# A nanobody against Rpo11

Let's begin at the very end of the target, where the chain finishes in a leucine. This residue sits just past a helix, offering a binder both a greasy side chain and exposed backbone oxygens. It belongs to Rpo11, a subunit of the DNA-directed RNA polymerase of Methanococcus maripaludis.

Here is the target sequence: MNYVNILEKSKNFIELELVNDDHSLSNLIKEVLLSKKGVILASYGVEHPVLDPDTGRYISNPRIMLKTDAKTDAEKVLKEALKDIVDLCNKTLKEL

And here is the starting nanobody: EVQLVESGGGLVQTGDSLRLSCAASGSNFHILVAAWFRQAPGKQRELVARVFINGTREYADFAKVRFTISRDTAKQTVYLQMSSLRPEDTAVYYCAVATPNGKYWGQGTQVTVSS

Here is the predicted structure of the unmutated complex.
């Protein structure tokens, strides 16, 4: 299965699910999305917030919702945010 | 800025288990990579294990079977569970994290394994 599942997608709205994320990556994606022009809403959560006692992770995967204004393509903004995160990670690895 | 506070080190016997903790605190930070390093007297510092923001874990060959890195996101704490400890595991263990703003190191915690 993919690391990311798209649950809903339209011009100005995307909902996606991060498989096996413990809110670390979901929280960063949310923060980067909120920094982008044209973003009305970026949030994340879980449908059933019950922790697995063995792993400390939520049993259900986090879901991210993104809503953009009429002038802003949600998919384009998401791709830009993900690229920024990849660039950030690559720079960090080189500096370690 | 991020502060790292390590704990859990000490003197143990061969075969014992020990859990090291590294609590990260500060304002508005994301941990992109968290890692444990160690340095034995007269040796170069070496990676033990690291965990990436997406949950991927990597281990040095000597650690793959006996050590487990994990994290508790709610507490912003990174753990190193060490099992079946041997005298050659004696070292100062350092926690390190990489954030968008830079890299941060703990002061280290001594682990001593006696025969």

We number sequentially along each chain, without an antibody numbering scheme. Every structure and outcome you will meet is a model's prediction, untested by experiment.

At the start, binder H30 and I53 rest on the target helix running through S24, L25, L28 and E31. Binder L32, V33, F52, A98 and P100 cover the target's stretch from L88 to that terminal leucine, L96. Each step applies one or two replacements to the baseline, our best design so far.

## P100A

We begin with P100A in CDR3, and by the score it is level with the baseline. Alanine lies against target L88 just as proline does, and binder T73 adds some packing on target S24. The proline ring seems dispensable for this contact, but with nothing gained in the score, P100 stays.

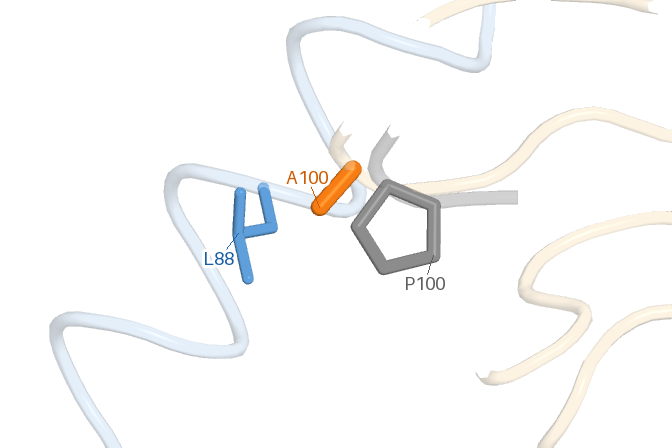
P100A beside target L88, with the old side chain gray, the new one orange and target residues blue. Throughout, dashed lines are the polar contacts of just the one model drawn; the text follows the consensus of the predictions, so the two can differ.

## N28S/K103T

N28S/K103T is superior by the score and becomes the baseline. In CDR1, binder N28 has no lasting contact, and serine only grazes target E31. In CDR3, lysine hydrogen-bonds to the backbone of target E95, whereas threonine both bonds to E95 and packs against L96. Binder A96 and W105 now meet that leucine too. Threonine's pairing of hydroxyl and methyl plausibly suits this mixed surface, though we cannot separate the two replacements.

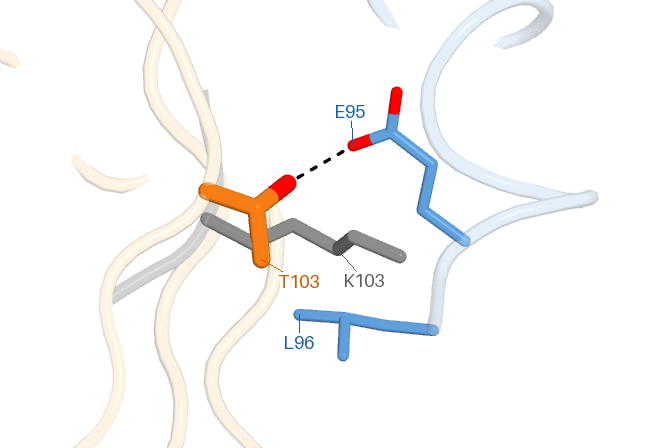
K103T with target E95 and L96.

## A98G

Now take A98G, in CDR3. It is superior by the score, so we carry it forward. Alanine presses on target T92 and L96, which glycine hardly reaches. Meanwhile, binder L32 gains target C89, and binder V33 gains target T92. My inference is that removing a methyl group lets CDR1 settle closer to the helix.

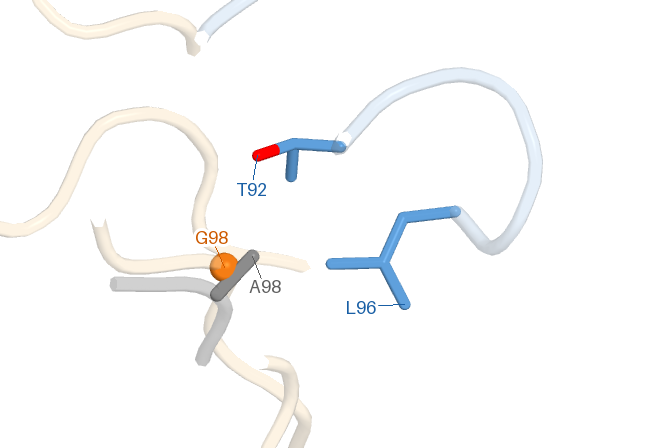
A98G with target T92 and L96.

## F52V/N54D

In CDR2, the pair F52V/N54D gives a superior score, and both join the baseline. Phenylalanine packs on target L93, while the smaller valine only brushes C89 and L93. Binder V33 and R50 take up the packing against L93, perhaps because the ring is out of their way. At position 54, asparagine's contact with target N2 gives way to aspartate's faint touch on N2 and L25. Either replacement could be responsible for the gain.

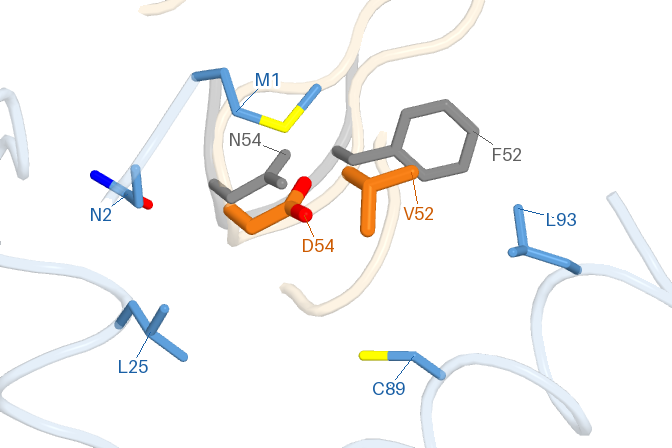
N54D and F52V with target M1, N2, L25, C89 and L93.

## D54L/A96V

With D54L/A96V, the design is far inferior by the score, and the baseline stands. Locally, both look attractive: leucine packs on target L25 and C89, and valine at the base of CDR3 firms up a marginal contact with target L96. But look at the neighbors. Binder F37 and T103 lose their packing on L96, and R50 loses its hydrogen bond to that residue's backbone. The added bulk may be displacing the target's tail.

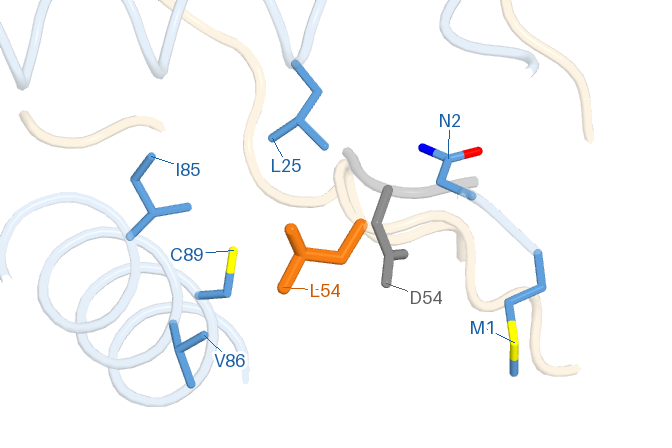
D54L with target M1, N2, L25, I85, V86 and C89.

## R50W/G55S

Staying in CDR2, R50W/G55S scores as markedly inferior, and we drop it. Arginine hydrogen-bonds to the backbone of target L93 and L96; tryptophan retains only the packing on L93. Serine loses glycine's slight touch on target N2. Despite some new packing elsewhere, binder I53 leaves target S24 and L28, and binder R71 loses its salt bridge to target D22. Arginine's several hydrogen-bond donors probably suit the exposed oxygens at the helix end, although G55S may share the blame.

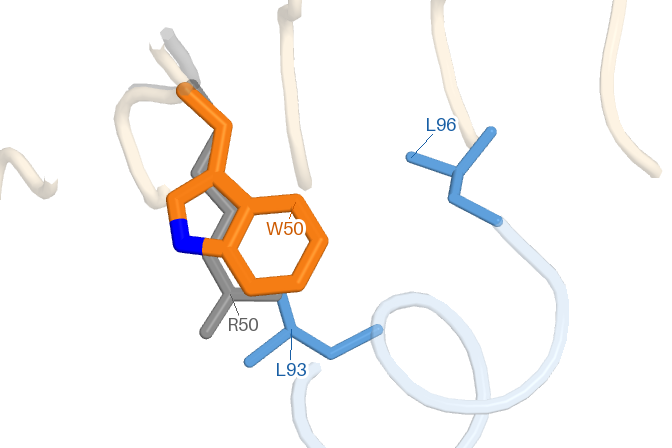
R50W with target L93 and L96.

## V52I

V52I leaves the score about where it is. The extra carbon turns a glancing contact into proper packing on target L93, and binder A96 packs on target L96. So there appears to be room for isoleucine, without any clear reward. We keep valine.

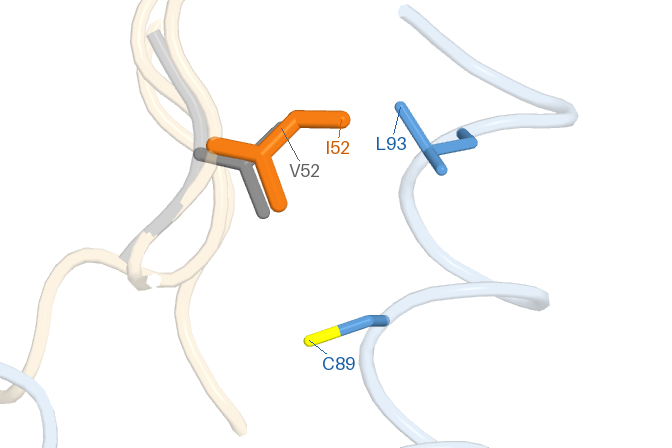
V52I with target C89 and L93.

## R57T/E58S

Further along the binder's CDR2, R57T/E58S ties with the baseline by the score. Neither position holds a persistent target contact, before or after, which probably explains why removing two charges matters so little. The baseline is unchanged.

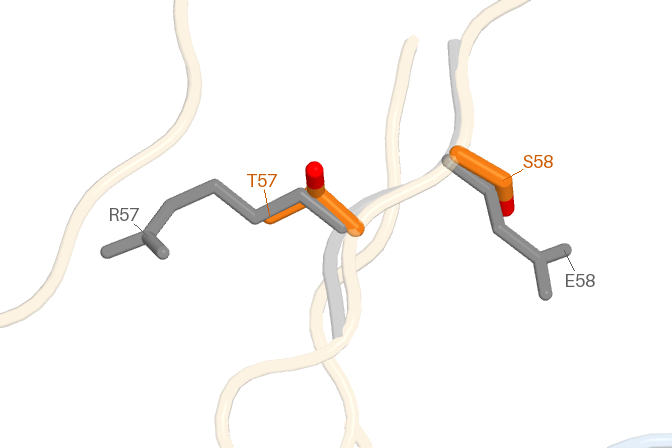
R57T and E58S, with no target residue close enough to be drawn.

## P100R/T103D

Back in CDR3, P100R/T103D is heavily inferior by the score and is set aside. The baseline has P100 on target L88 and T103 against target E95 and L96. The variant cannot be placed with confidence, so we have no new contacts to read. Aspartate might be repelled by E95 and the chain's terminal carboxylate, but that is chemical reasoning only.

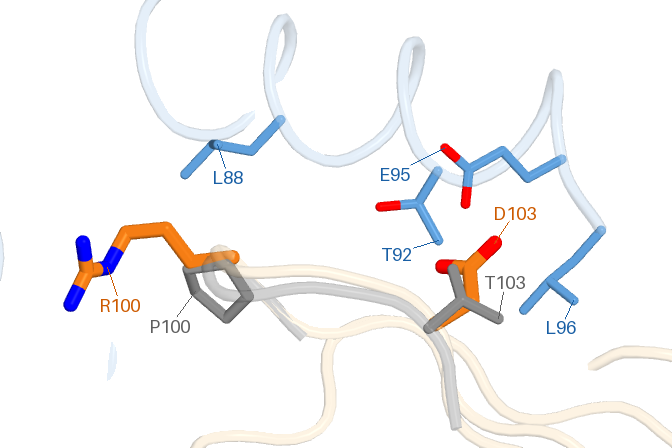
P100R and T103D, laid onto the baseline's pose, with target L88, T92, E95 and L96.

## V33Q/P100R

The score finds V33Q/P100R far inferior, so we leave it behind. Glutamine keeps valine's contacts with target T92, L93 and L96, even adding a hydrogen bond to the T92 backbone, and arginine still packs on target L88. Yet binder L32 loses target C89, and R50 loses its bond to the L96 backbone. Longer, polar side chains may sit poorly on this greasy face. Both designs containing P100R fare badly, though neither tests it alone.

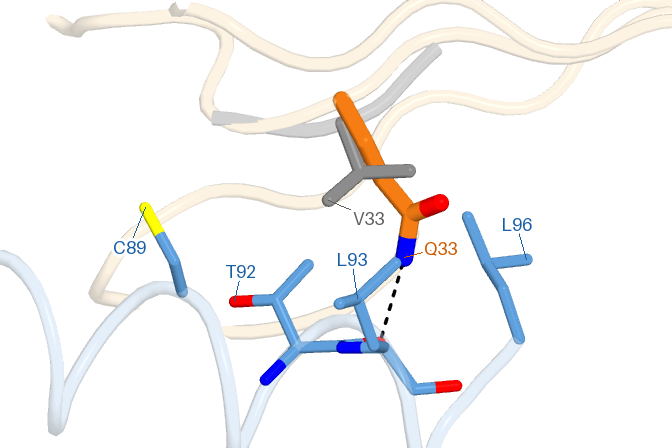
V33Q with target C89, T92, L93 and L96.

## H30R/D54E

Next comes H30R/D54E, inferior by a wide margin in the score and not retained. Histidine in CDR1 lies across target N27, L28 and E31 and hydrogen-bonds to E31. Arginine makes a salt bridge with E31 but gives up the other two residues. Glutamate at 54 trades aspartate's light contacts for a hydrogen bond to target N2 involving backbone. The salt bridge may be poor compensation for a ring lying along the helix.

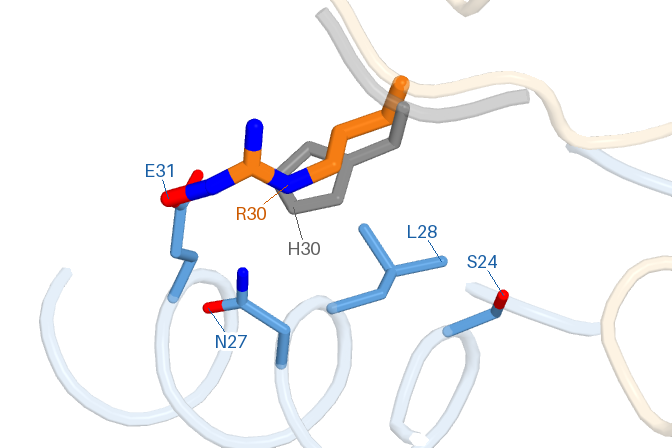
H30R with target S24, N27, L28 and E31.

## V33L/I53Y

For V33L/I53Y, the score is greatly inferior, and the baseline holds. Binder V33 ordinarily fits against target T92, L93 and L96, and I53 against target S24, L25 and L28. With both enlarged, no reliable binding arrangement emerges. Crowding is a reasonable guess, but there are no contacts to confirm it.

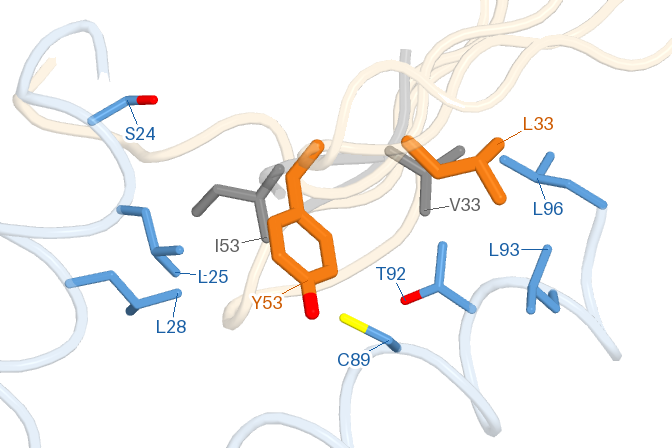
I53Y and V33L with target S24, L25, L28, C89, T92, L93 and L96.

## H30Y/D54E

H30Y/D54E is inferior by the score, and we do not adopt it. Tyrosine preserves the packing on target N27, L28 and E31 but lacks histidine's hydrogen bond, while E54 again bonds to target N2. Compare H30R/D54E: the partner replacement is identical, and the loss here is smaller. That suggests a ring suits position 30 better than arginine does. How much D54E itself costs remains open.

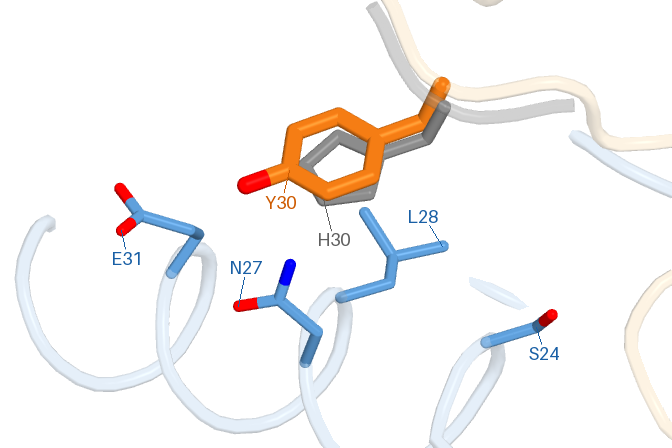
H30Y with target S24, N27, L28 and E31.

## L32F/D54V

By the score, L32F/D54V is sharply inferior, and it goes no further. Phenylalanine keeps leucine's contacts with target L88 and C89 and adds T92. Valine at 54 loses the touch on target N2 and just skims L25. These contacts do not explain so large a drop. We can note that every move away from D54 accompanies a loss, always alongside a second replacement.

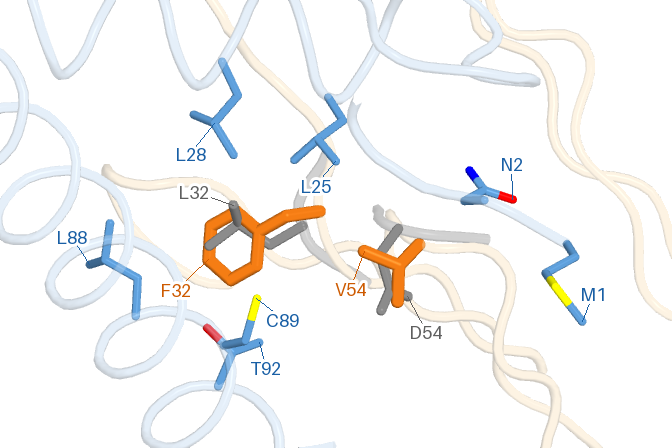
L32F and D54V with target M1, N2, L25, L28, L88, C89 and T92.

## I53N/A96V

I53N/A96V also proves far inferior by the score, leaving the baseline in place. Isoleucine's packing on target S24, L25 and L28 and alanine's slight contact with target L96 give way to a complex too uncertain to interpret. A polar amide is presumably a poor partner for two leucines, but A96V also appears in an earlier large loss, so either could matter.

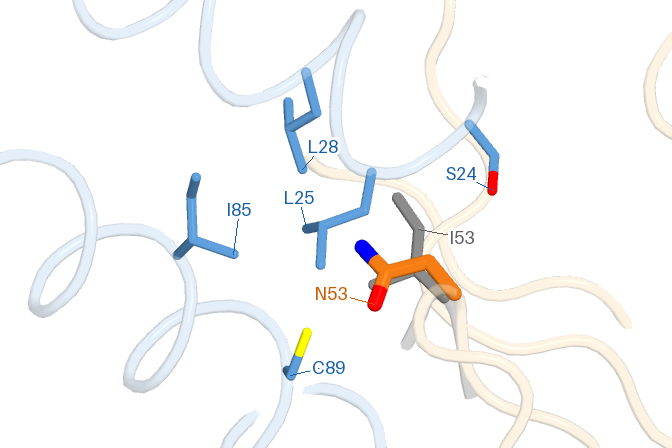
I53N, laid onto the baseline's pose, with target S24, L25, L28, I85 and C89.

## V33L/G98V

Consider V33L/G98V: its score is far inferior, and we discard it. In the baseline, binder V33 packs on target T92, L93 and L96, with G98 just skirting T92 and L96. The variant has no trustworthy placement. Since even alanine at 98 scores below glycine, I suspect there is too little room for valine, particularly with leucine added at 33.

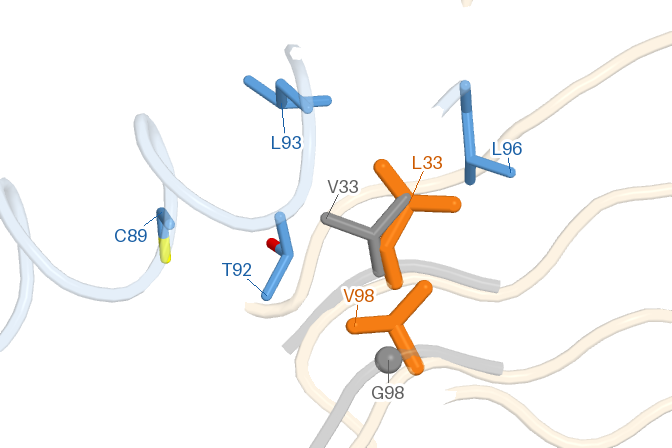
V33L and G98V with target C89, T92, L93 and L96.

## N28S/F52V/N54D/A98G/K103T and what the target wants

Our best design carries these five replacements. It is far superior to the start by the score, and its interface is predicted with confidence.

Its sequence is: EVQLVESGGGLVQTGDSLRLSCAASGSSFHILVAAWFRQAPGKQRELVARVVIDGTREYADFAKVRFTISRDTAKQTVYLQMSSLRPEDTAVYYCAVGTPNGTYWGQGTQVTVSS

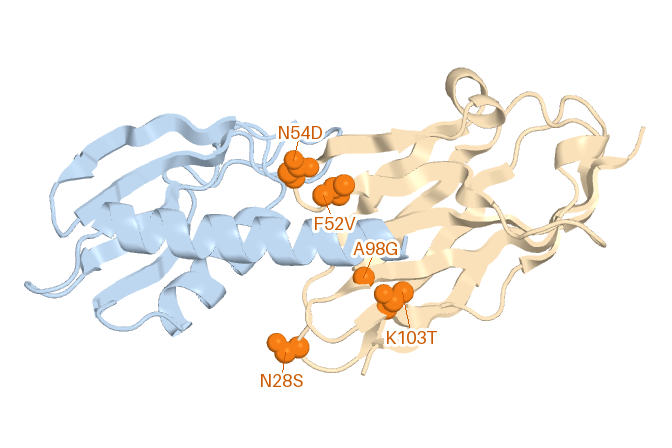
The final complex, with the target pale blue, the binder pale orange and side chains that differ from the start as orange spheres.

So what do the predictions favor? First, a snug enclosure for target L96, built from binder V33, F37, T103 and W105. Arginine at binder position 50 supplies hydrogen bonds to the backbone of target L93 and L96, and threonine at 103 supplies one to target E95.

Second, they favor compact hydrophobic side chains on the helices: binder L32 on target L88 and C89, V33 on T92 and L93, and I53 on S24, L25 and L28. Leave space around these, with glycine at 98 and valine or isoleucine at 52. Proline or alanine serves at 100.

Third, keep the polar contacts: binder H30 with target E31, and framework R71 and T73 with target D22. Aspartate is the best-supported choice at 54, despite its slight contact.

The predictions discourage extra bulk at binder positions 32, 33, 96 and 98, tryptophan at 50, tyrosine or asparagine at 53, and charge at 30, 100 or an acid at 103. Most of those warnings come from paired replacements, so hold them loosely. In these models, a new contact is worth little if it costs the neighboring residues theirs.